Substitutions in a nanobody against Stage II sporulation protein AA

The target was Stage II sporulation protein AA (anti-sigma F factor antagonist) from Streptomycetaceae: MDLHEDGGLRIVRAEAELDWERSQAFAERIREAARADGARVVVDLSAAVFADSSTLHVLLEARRELADRGGRLVLAGPLGAGIRRLFDLTMTSGHFEFAADTAAARHALENGPPDHLAEREPRSPET

The starting nanobody, numbered sequentially along its chain, was: QVQLVESGGGSVQAGGSLRLSCAASGYIQDIDLMAWFRQAPGKGDERVAVIVVSISLANYADSVKGRFTISQDNAKNTVYLQMNSLKPEDTALYYCASKNLKNIPAGPWNWGQGTQVTVSS

In silico complex, binder last:
């Protein structure tokens, strides 16, 4: 675990299958990582094959809570096809900041967000 | 199996409004997503709105954002599409769909029969 670095960076790694029971445990790990003011949380989805709407709910709540406290959430890939399809089907990919892997996620968090407005709901081309 | 029944289609002048309804029945606990699709003459299907049922999270295609609103009434197992500021290019067959996300891979869309919306100039 390399979360002892400056800025309070924390990495939460997903299991392969986030069914109902595992989603609750995963949700608690994310909530714990997201509680500190200014927390910078990476959720590593690279091992995940499956997640349902409960996992999506947890990620959206964590993003909102982190944004409210001046923190940030990055979802690290590479994303498996099932996970990519979840974001496509729910049309929620624009709600999140993604990185190719945890190293890229750490780099993005060290350099700050690309635009303050990009931390909110992504906009259509008119934004 | 989930059954979906749409209603509320019709004809309206440009700038007008319509509200579509989609009532779900059957195995409604299998519904994780509800969506509205449309098929305009000579075009492929477009997903215009989706709602993640468990958390009431709505998302929209760019073509309708700011004009259309999807919502749900869980007591009636019904989703709605409020369509405001309608344009002639919104003319299409609108149909409701549901999806189960609990399986690997995710289940197929369950489709309604559709309701016609016609917007005249």
């Amino acid at each position: 675990m390399d979360l002892h670095e400056d800025g309070g960076l924390r990495i939460v790694r997903a299991e392969a299958e986030l069914d109902w029971e595992r989603s609750q445990a995963f949700a608690e790990r994310i909530r714990e990582a997201a509680r500190a003011d200014g927390a910078r949380v990476v959720v590593d989805l690279s091992a995940a094959v499956f997640a349902d709407s409960s996992t999506l709910h947890v990620l959206l709540e964590a993003r909102r809570e982190l944004a409210d406290r001046g923190g940030r959430l990055v979802l690290a890939g590479p994303l498996g096809a099932g996970i990519r399809r979840l974001f496509d089907l729910t049309m929620t990919s624009g709600h999140f900041e993604f990185a190719a892997d945890t190293a890229a996620a750490r780099h993005a968090l060290e350099n700050g967000p690309p635009d303050h407005l990009a931390e909110r709901e992504p906009r259509s081309p008119e934004t | 199996q989930v059954q979906l029944v749409e209603s509320g289609g019709g004809s309206v002048q440009a700038g007008g409004s319509l509200r579509l309804s989609c009532a779900a029945s059957g195995y409604i606990q299998d519904i994780d997503l509800m969506a509205w699709f449309r098929q305009a003459p000579g075009k492929g299907d477009e997903r215009v709105a989706v709602i993640v049922v468990s958390i009431s999270l709505a998302n929209y295609a760019d073509s309708v954002k700011g004009r259309f609103t999807i919502s749900q009434d869980n007591a009636k197992n019904t989703v709605y599409l409020q369509m405001n500021s309608l344009k002639p290019e919104d003319t299409a067959l609108y149909y409701c769909a549901s999806k189960n996300l609990k399986n690997i891979p995710a289940g197929p869309w369950n489709w309604g029969q559709g309701t016609q919306v016609t917007v005249s100039s």

All structures and outcomes here came from computational prediction rather than measurement, and real binding may differ.

The first step combined L33F, N59Y and L101G, and predicted binding was sharply reduced. The variant could not be docked reliably. In CDR1, Leu33 had rested against target Leu89, while Asn59 in CDR2 had hydrogen-bonded to the target's Thr90 backbone and His95. Bulky rings may have disrupted this fit, although shortening Leu101 in CDR3 could also have mattered. The starting design remained the template.

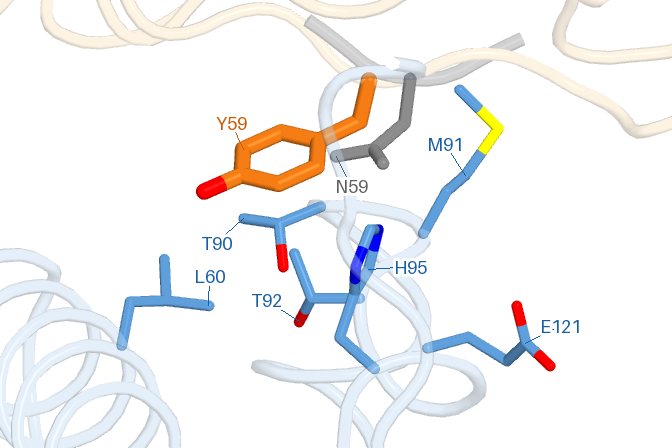
N59Y near target Thr90, Met91 and His95, with the old side chain gray, the new one orange and target residues blue. Dashes in these pictures mark polar contacts in a single prediction; the discussion ignores those that don't recur across predictions.

Next came L33V, N103D and A106V, which were predicted to be tolerated, without displacing the template. The shorter Val33 only grazed target Leu89 and Thr90, and neither Asp103 nor Val106 gripped the target. Framework Arg47 gained a salt bridge to target Asp88, perhaps offsetting the looser packing.

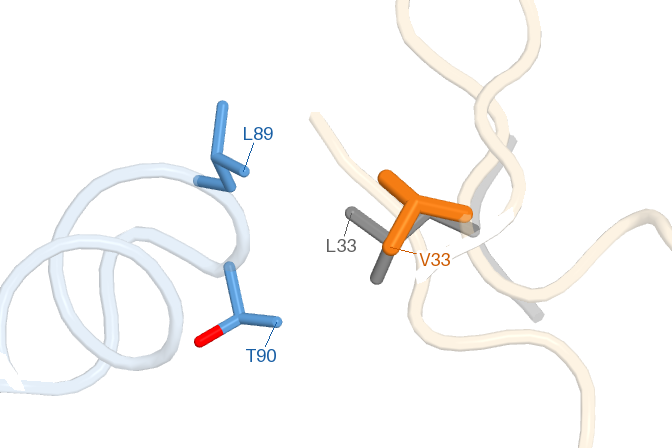
L33V with target Leu89 and Thr90.

L101K on its own left predicted binding essentially unchanged, and was not kept. Leucine had brushed the target's Phe50, Leu86 and Leu89, whereas lysine brushed its Trp20. Binder Pro105 took over from Ile104 against target Phe50, suggesting that CDR3 could rearrange at little cost.

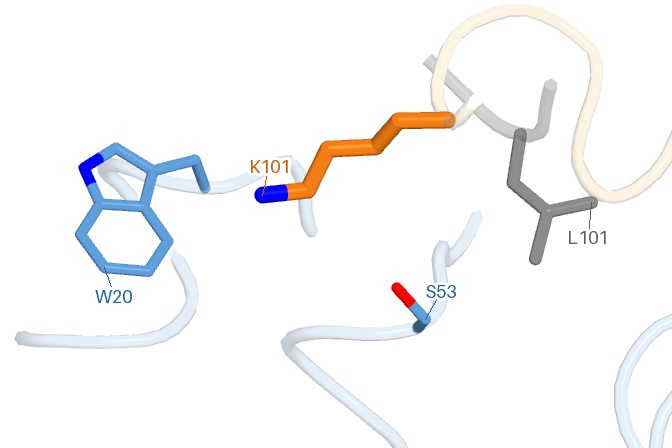
L101K with target Trp20 and Ser53, the old binder overlaid on the new pose.

The pair I55P and L57G was predicted to destabilize the complex severely, and no dependable binding mode emerged. These CDR2 residues had lain against His57 and Leu60 on a target helix. Proline and glycine offer less hydrophobic reach and alter backbone flexibility, either of which might explain the rejection.

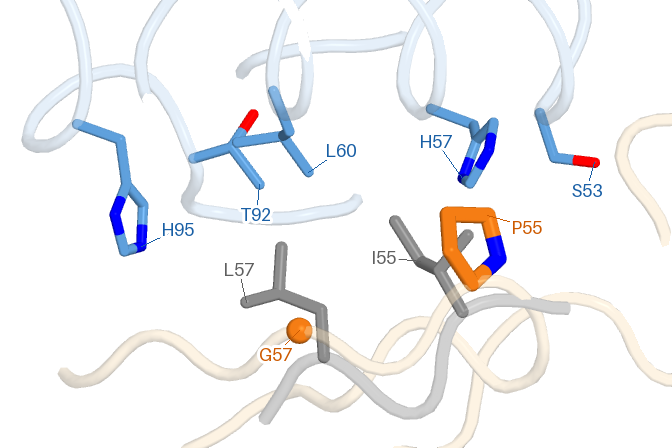
I55P and L57G with target His57 and Leu60.

With V50I, L101P and N103D, the predicted effect was strongly negative. The nanobody's position became uncertain, and the template stood. Asp103 had appeared in a tolerated variant, so suspicion fell on proline distorting CDR3, or on isoleucine crowding the spot where CDR2's Val50 met target Thr90 and Met91.

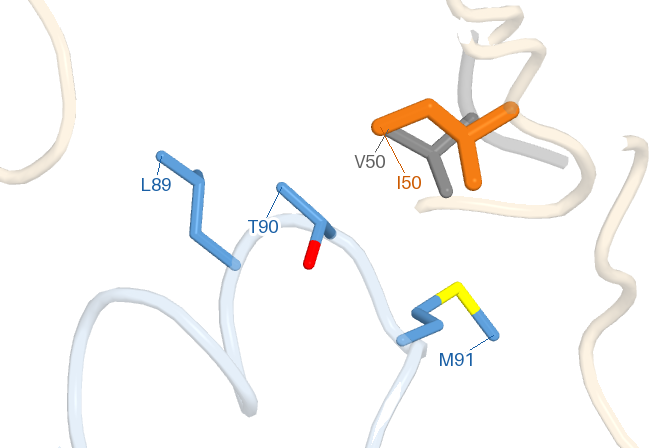
V50I with target Leu89, Thr90 and Met91.

A variant carrying V50Y, N59Y and W109Y underperformed badly in silico and was discarded without a trustworthy model of the complex. The original side chains had together covered the target from Leu89 to Met91. Tyrosine may have been too large at binder positions 50 and 59, and a poor substitute for Trp109 in CDR3.

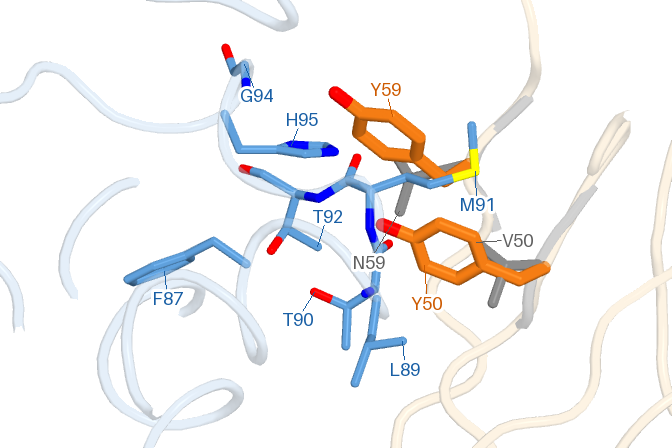
N59Y and V50Y, overlaid on the earlier pose, with target Thr90, Met91 and His95.

The CDR3 substitutions I104P and A106P improved predicted binding. Pro104 preserved the contact with target Phe50, and Pro106 settled against target Arg85 and Leu89, where alanine had only skimmed Leu89. Binder Trp109 lost its hold on Leu89. The prolines plausibly stiffened the loop while supplying nonpolar surface, and this variant became the template.

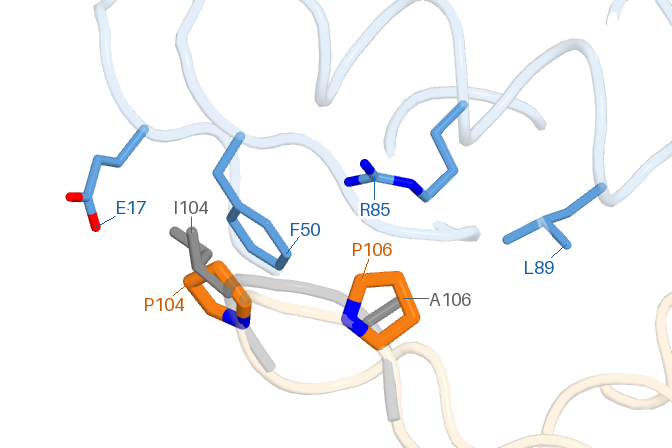
A106P and I104P with target Phe50, Arg85 and Leu89.

V50A with P106T was predicted to be damaging, and neither was retained. Ala50 still reached target Met91, but Thr106 gave up proline's contacts with target Arg85 and Leu89, and binder Pro104 left target Phe50. Binder Leu101 and Trp109 moved against Leu89, apparently without compensating.

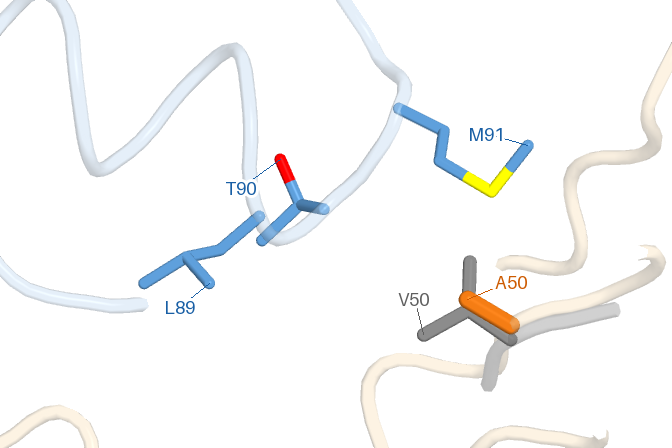
V50A with target Leu89, Thr90 and Met91.

The step with Q29G, I31G and K99Y outperformed the template in silico and replaced it. Neither CDR1 position had held the target, and Gly31 now just approached target Ser53. In CDR3, Tyr99 met target Leu89 as lysine had, and binder Trp109 regained that contact while Pro106 lost it. An aromatic ring may suit leucine better than a charged chain does, but the glycines could have contributed too.

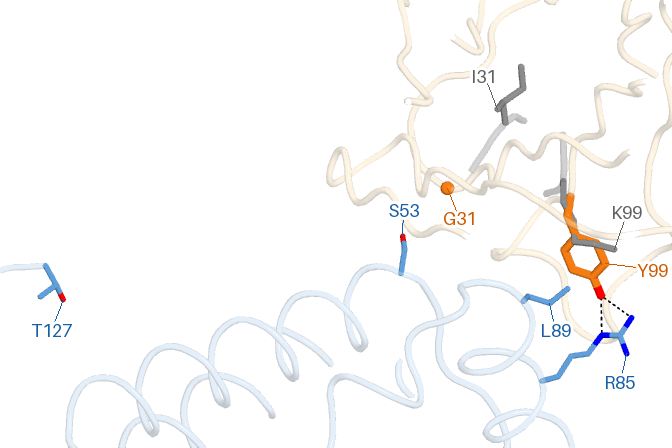
K99Y and I31G with target Ser53, Arg85 and Leu89.

Y99W and L101H together were predicted to be highly damaging, leaving the template in place. Binder Tyr99 had lain on target Leu89, with Leu101 loosely bordering several residues nearby. A larger ring or a more polar neighbor might have fitted poorly, but the modelled complex was too uncertain to tell.

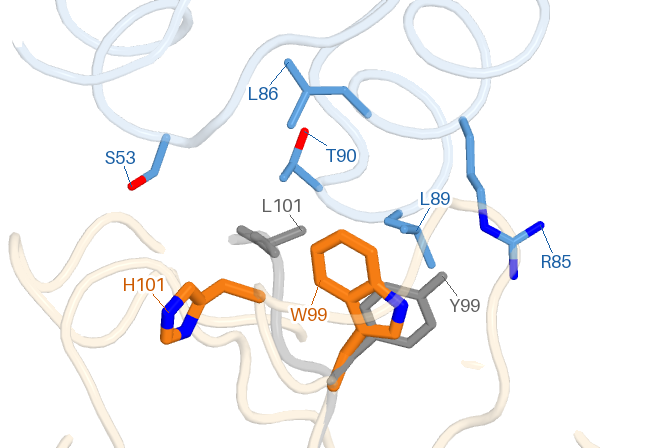
L101H and Y99W, overlaid on the earlier pose, with target Ser53, Leu86 and Leu89.

For L57P, Y99K and L101R, predicted binding was greatly reduced, with no convincing placement, and the variant was dropped. Lys99 had been compatible with earlier complexes. Likelier culprits were Pro57, replacing the leucine that met target Leu60, or Arg101, although lysine had been tolerated there on the starting template.

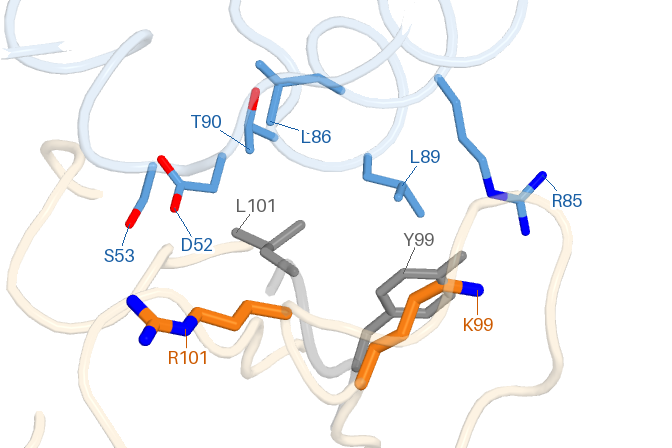
L101R and Y99K, overlaid on the earlier pose, with target Asp52, Leu86 and Leu89.

Combining I55L with L101D had a strongly negative predicted effect, so the template was kept. Leu55 maintained the contact with target His57. Asp101 hydrogen-bonded to target Ser53 but sat close to the like-charged Asp52 of the target, and binder Ser54 lost its own bond to Ser53. Repulsion probably outweighed the new bonding.

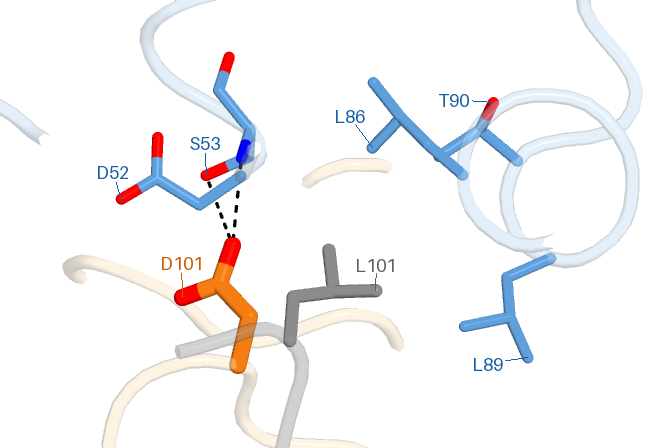
L101D with target Asp52 and Ser53.

G31F and S54A were predicted to destabilize the complex substantially and were set aside. Phe31 found no lasting partner, and Ala54 in CDR2 lacked the hydroxyl that had bonded to target Ser53. Binder Asp32 bonded to that serine instead, which apparently could not make up for the missing hydroxyl, the added bulk, or both.

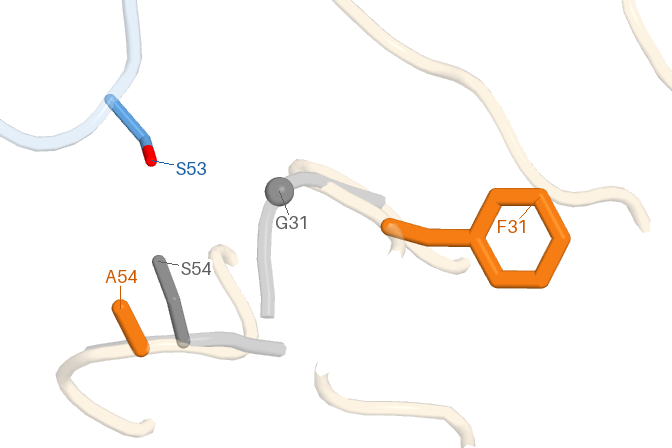
S54A and G31F with target Ser53.

The trio L33R, I55V and L101I fell far below the template in silico, yielding no credible complex, and was not pursued. Arg33 would bring charge beside the hydrophobic target Leu89, and Val55 would have less reach toward target His57. Neither effect could be separated from the altered branching at binder position 101.

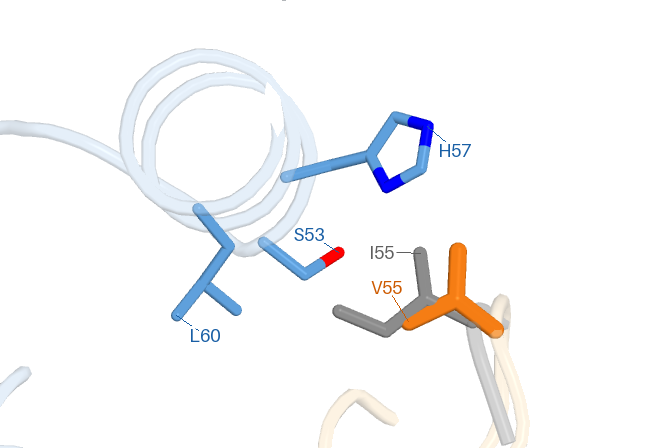
I55V, overlaid on the earlier pose, with target Ser53, His57 and Leu60.

G31I, Y99K and P106A restored starting residues, and predicted binding was reduced. Lys99 still lay against target Leu89, but Ile31 made no lasting contact and Ala106 no longer reached target Arg85. This supported keeping the template's residues as a group, without ranking them.

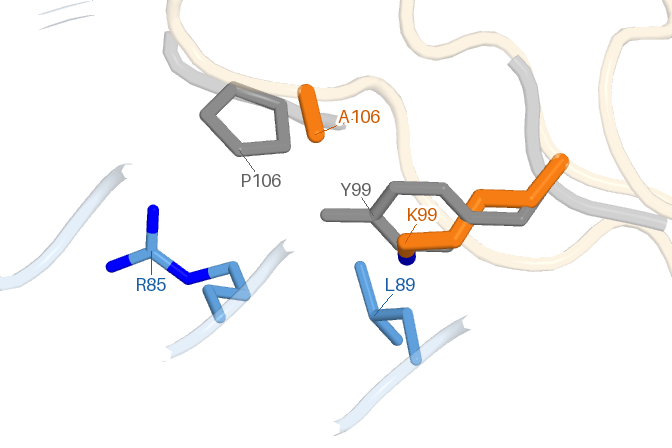
Y99K and P106A with target Arg85 and Leu89.

The single substitution P104Y was predicted to be advantageous and entered the template. Proline had contacted target Phe50, and tyrosine extended this to target Val49, while binder Asp32 gained a hydrogen bond to target Ser53. The broad ring probably covered this hydrophobic loop more fully, a gain attributable to one substitution.

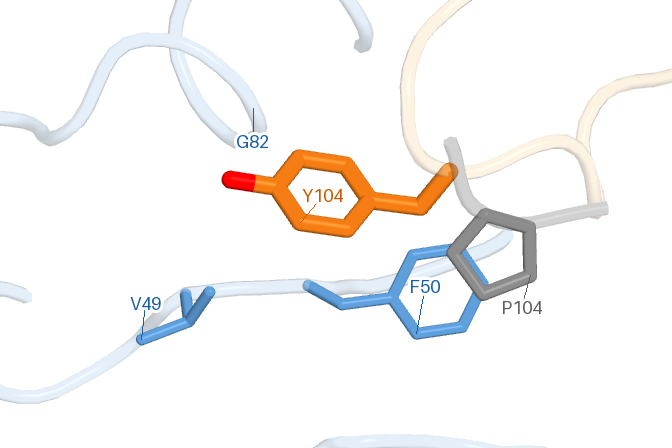
P104Y with target Val49 and Phe50.

K102R and P105W, both in CDR3, had a positive predicted effect and were adopted. Arg102 only brushed target Phe50, as lysine had, and Trp105 made no persistent contact, so their own contacts did not explain the gain. Binder Tyr104 now also lay against target Glu17, hinting at a shift in the loop.

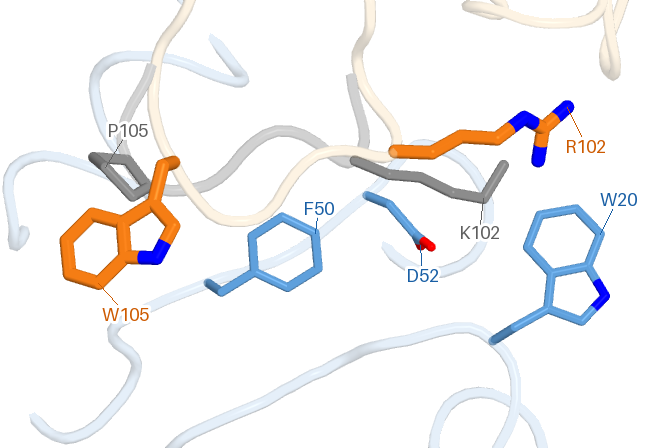
K102R and P105W with target Trp20, Phe50 and Asp52.

That variant was the best overall, with a confidently modelled interface and predicted binding far better than at the start. It carried Q29G, I31G, K99Y, K102R, P104Y, P105W and A106P: QVQLVESGGGSVQAGGSLRLSCAASGYIGDGDLMAWFRQAPGKGDERVAVIVVSISLANYADSVKGRFTISQDNAKNTVYLQMNSLKPEDTALYYCASYNLRNYWPGPWNWGQGTQVTVSS

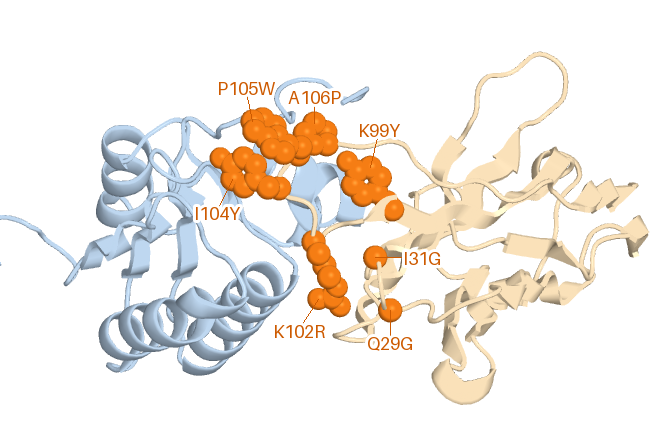
The final complex, with the target pale blue, the binder pale orange and side chains differing from the start as orange spheres.

The predictions favored a binder that enclosed the target's Leu89, Thr90 and Met91 in largely nonpolar side chains. Binder Leu33, Tyr99, Leu101 and Trp109 surrounded Leu89, while the compact Val50 and Val52 lay along the adjoining surface. Binder Arg47 and Asn59 supplied hydrogen bonds to the target backbone there, with Asn59 also reaching target His95.

Around this center, the preferred binder had hydrophobic Ile55 and Leu57 against target His57 and Leu60, and polar Ser54 and Asp32 bonding to target Ser53. It also had proline at 106 against target Arg85 and, best supported of all, tyrosine at 104 over target Val49 and Phe50.

The predictions disfavored variants with larger residues at binder positions 33, 50 or 59, proline or glycine at 55 or 57, no hydroxyl at 54, or an acid at 101 beside target Asp52. Those warnings all came from combined substitutions, so the share of each remained uncertain.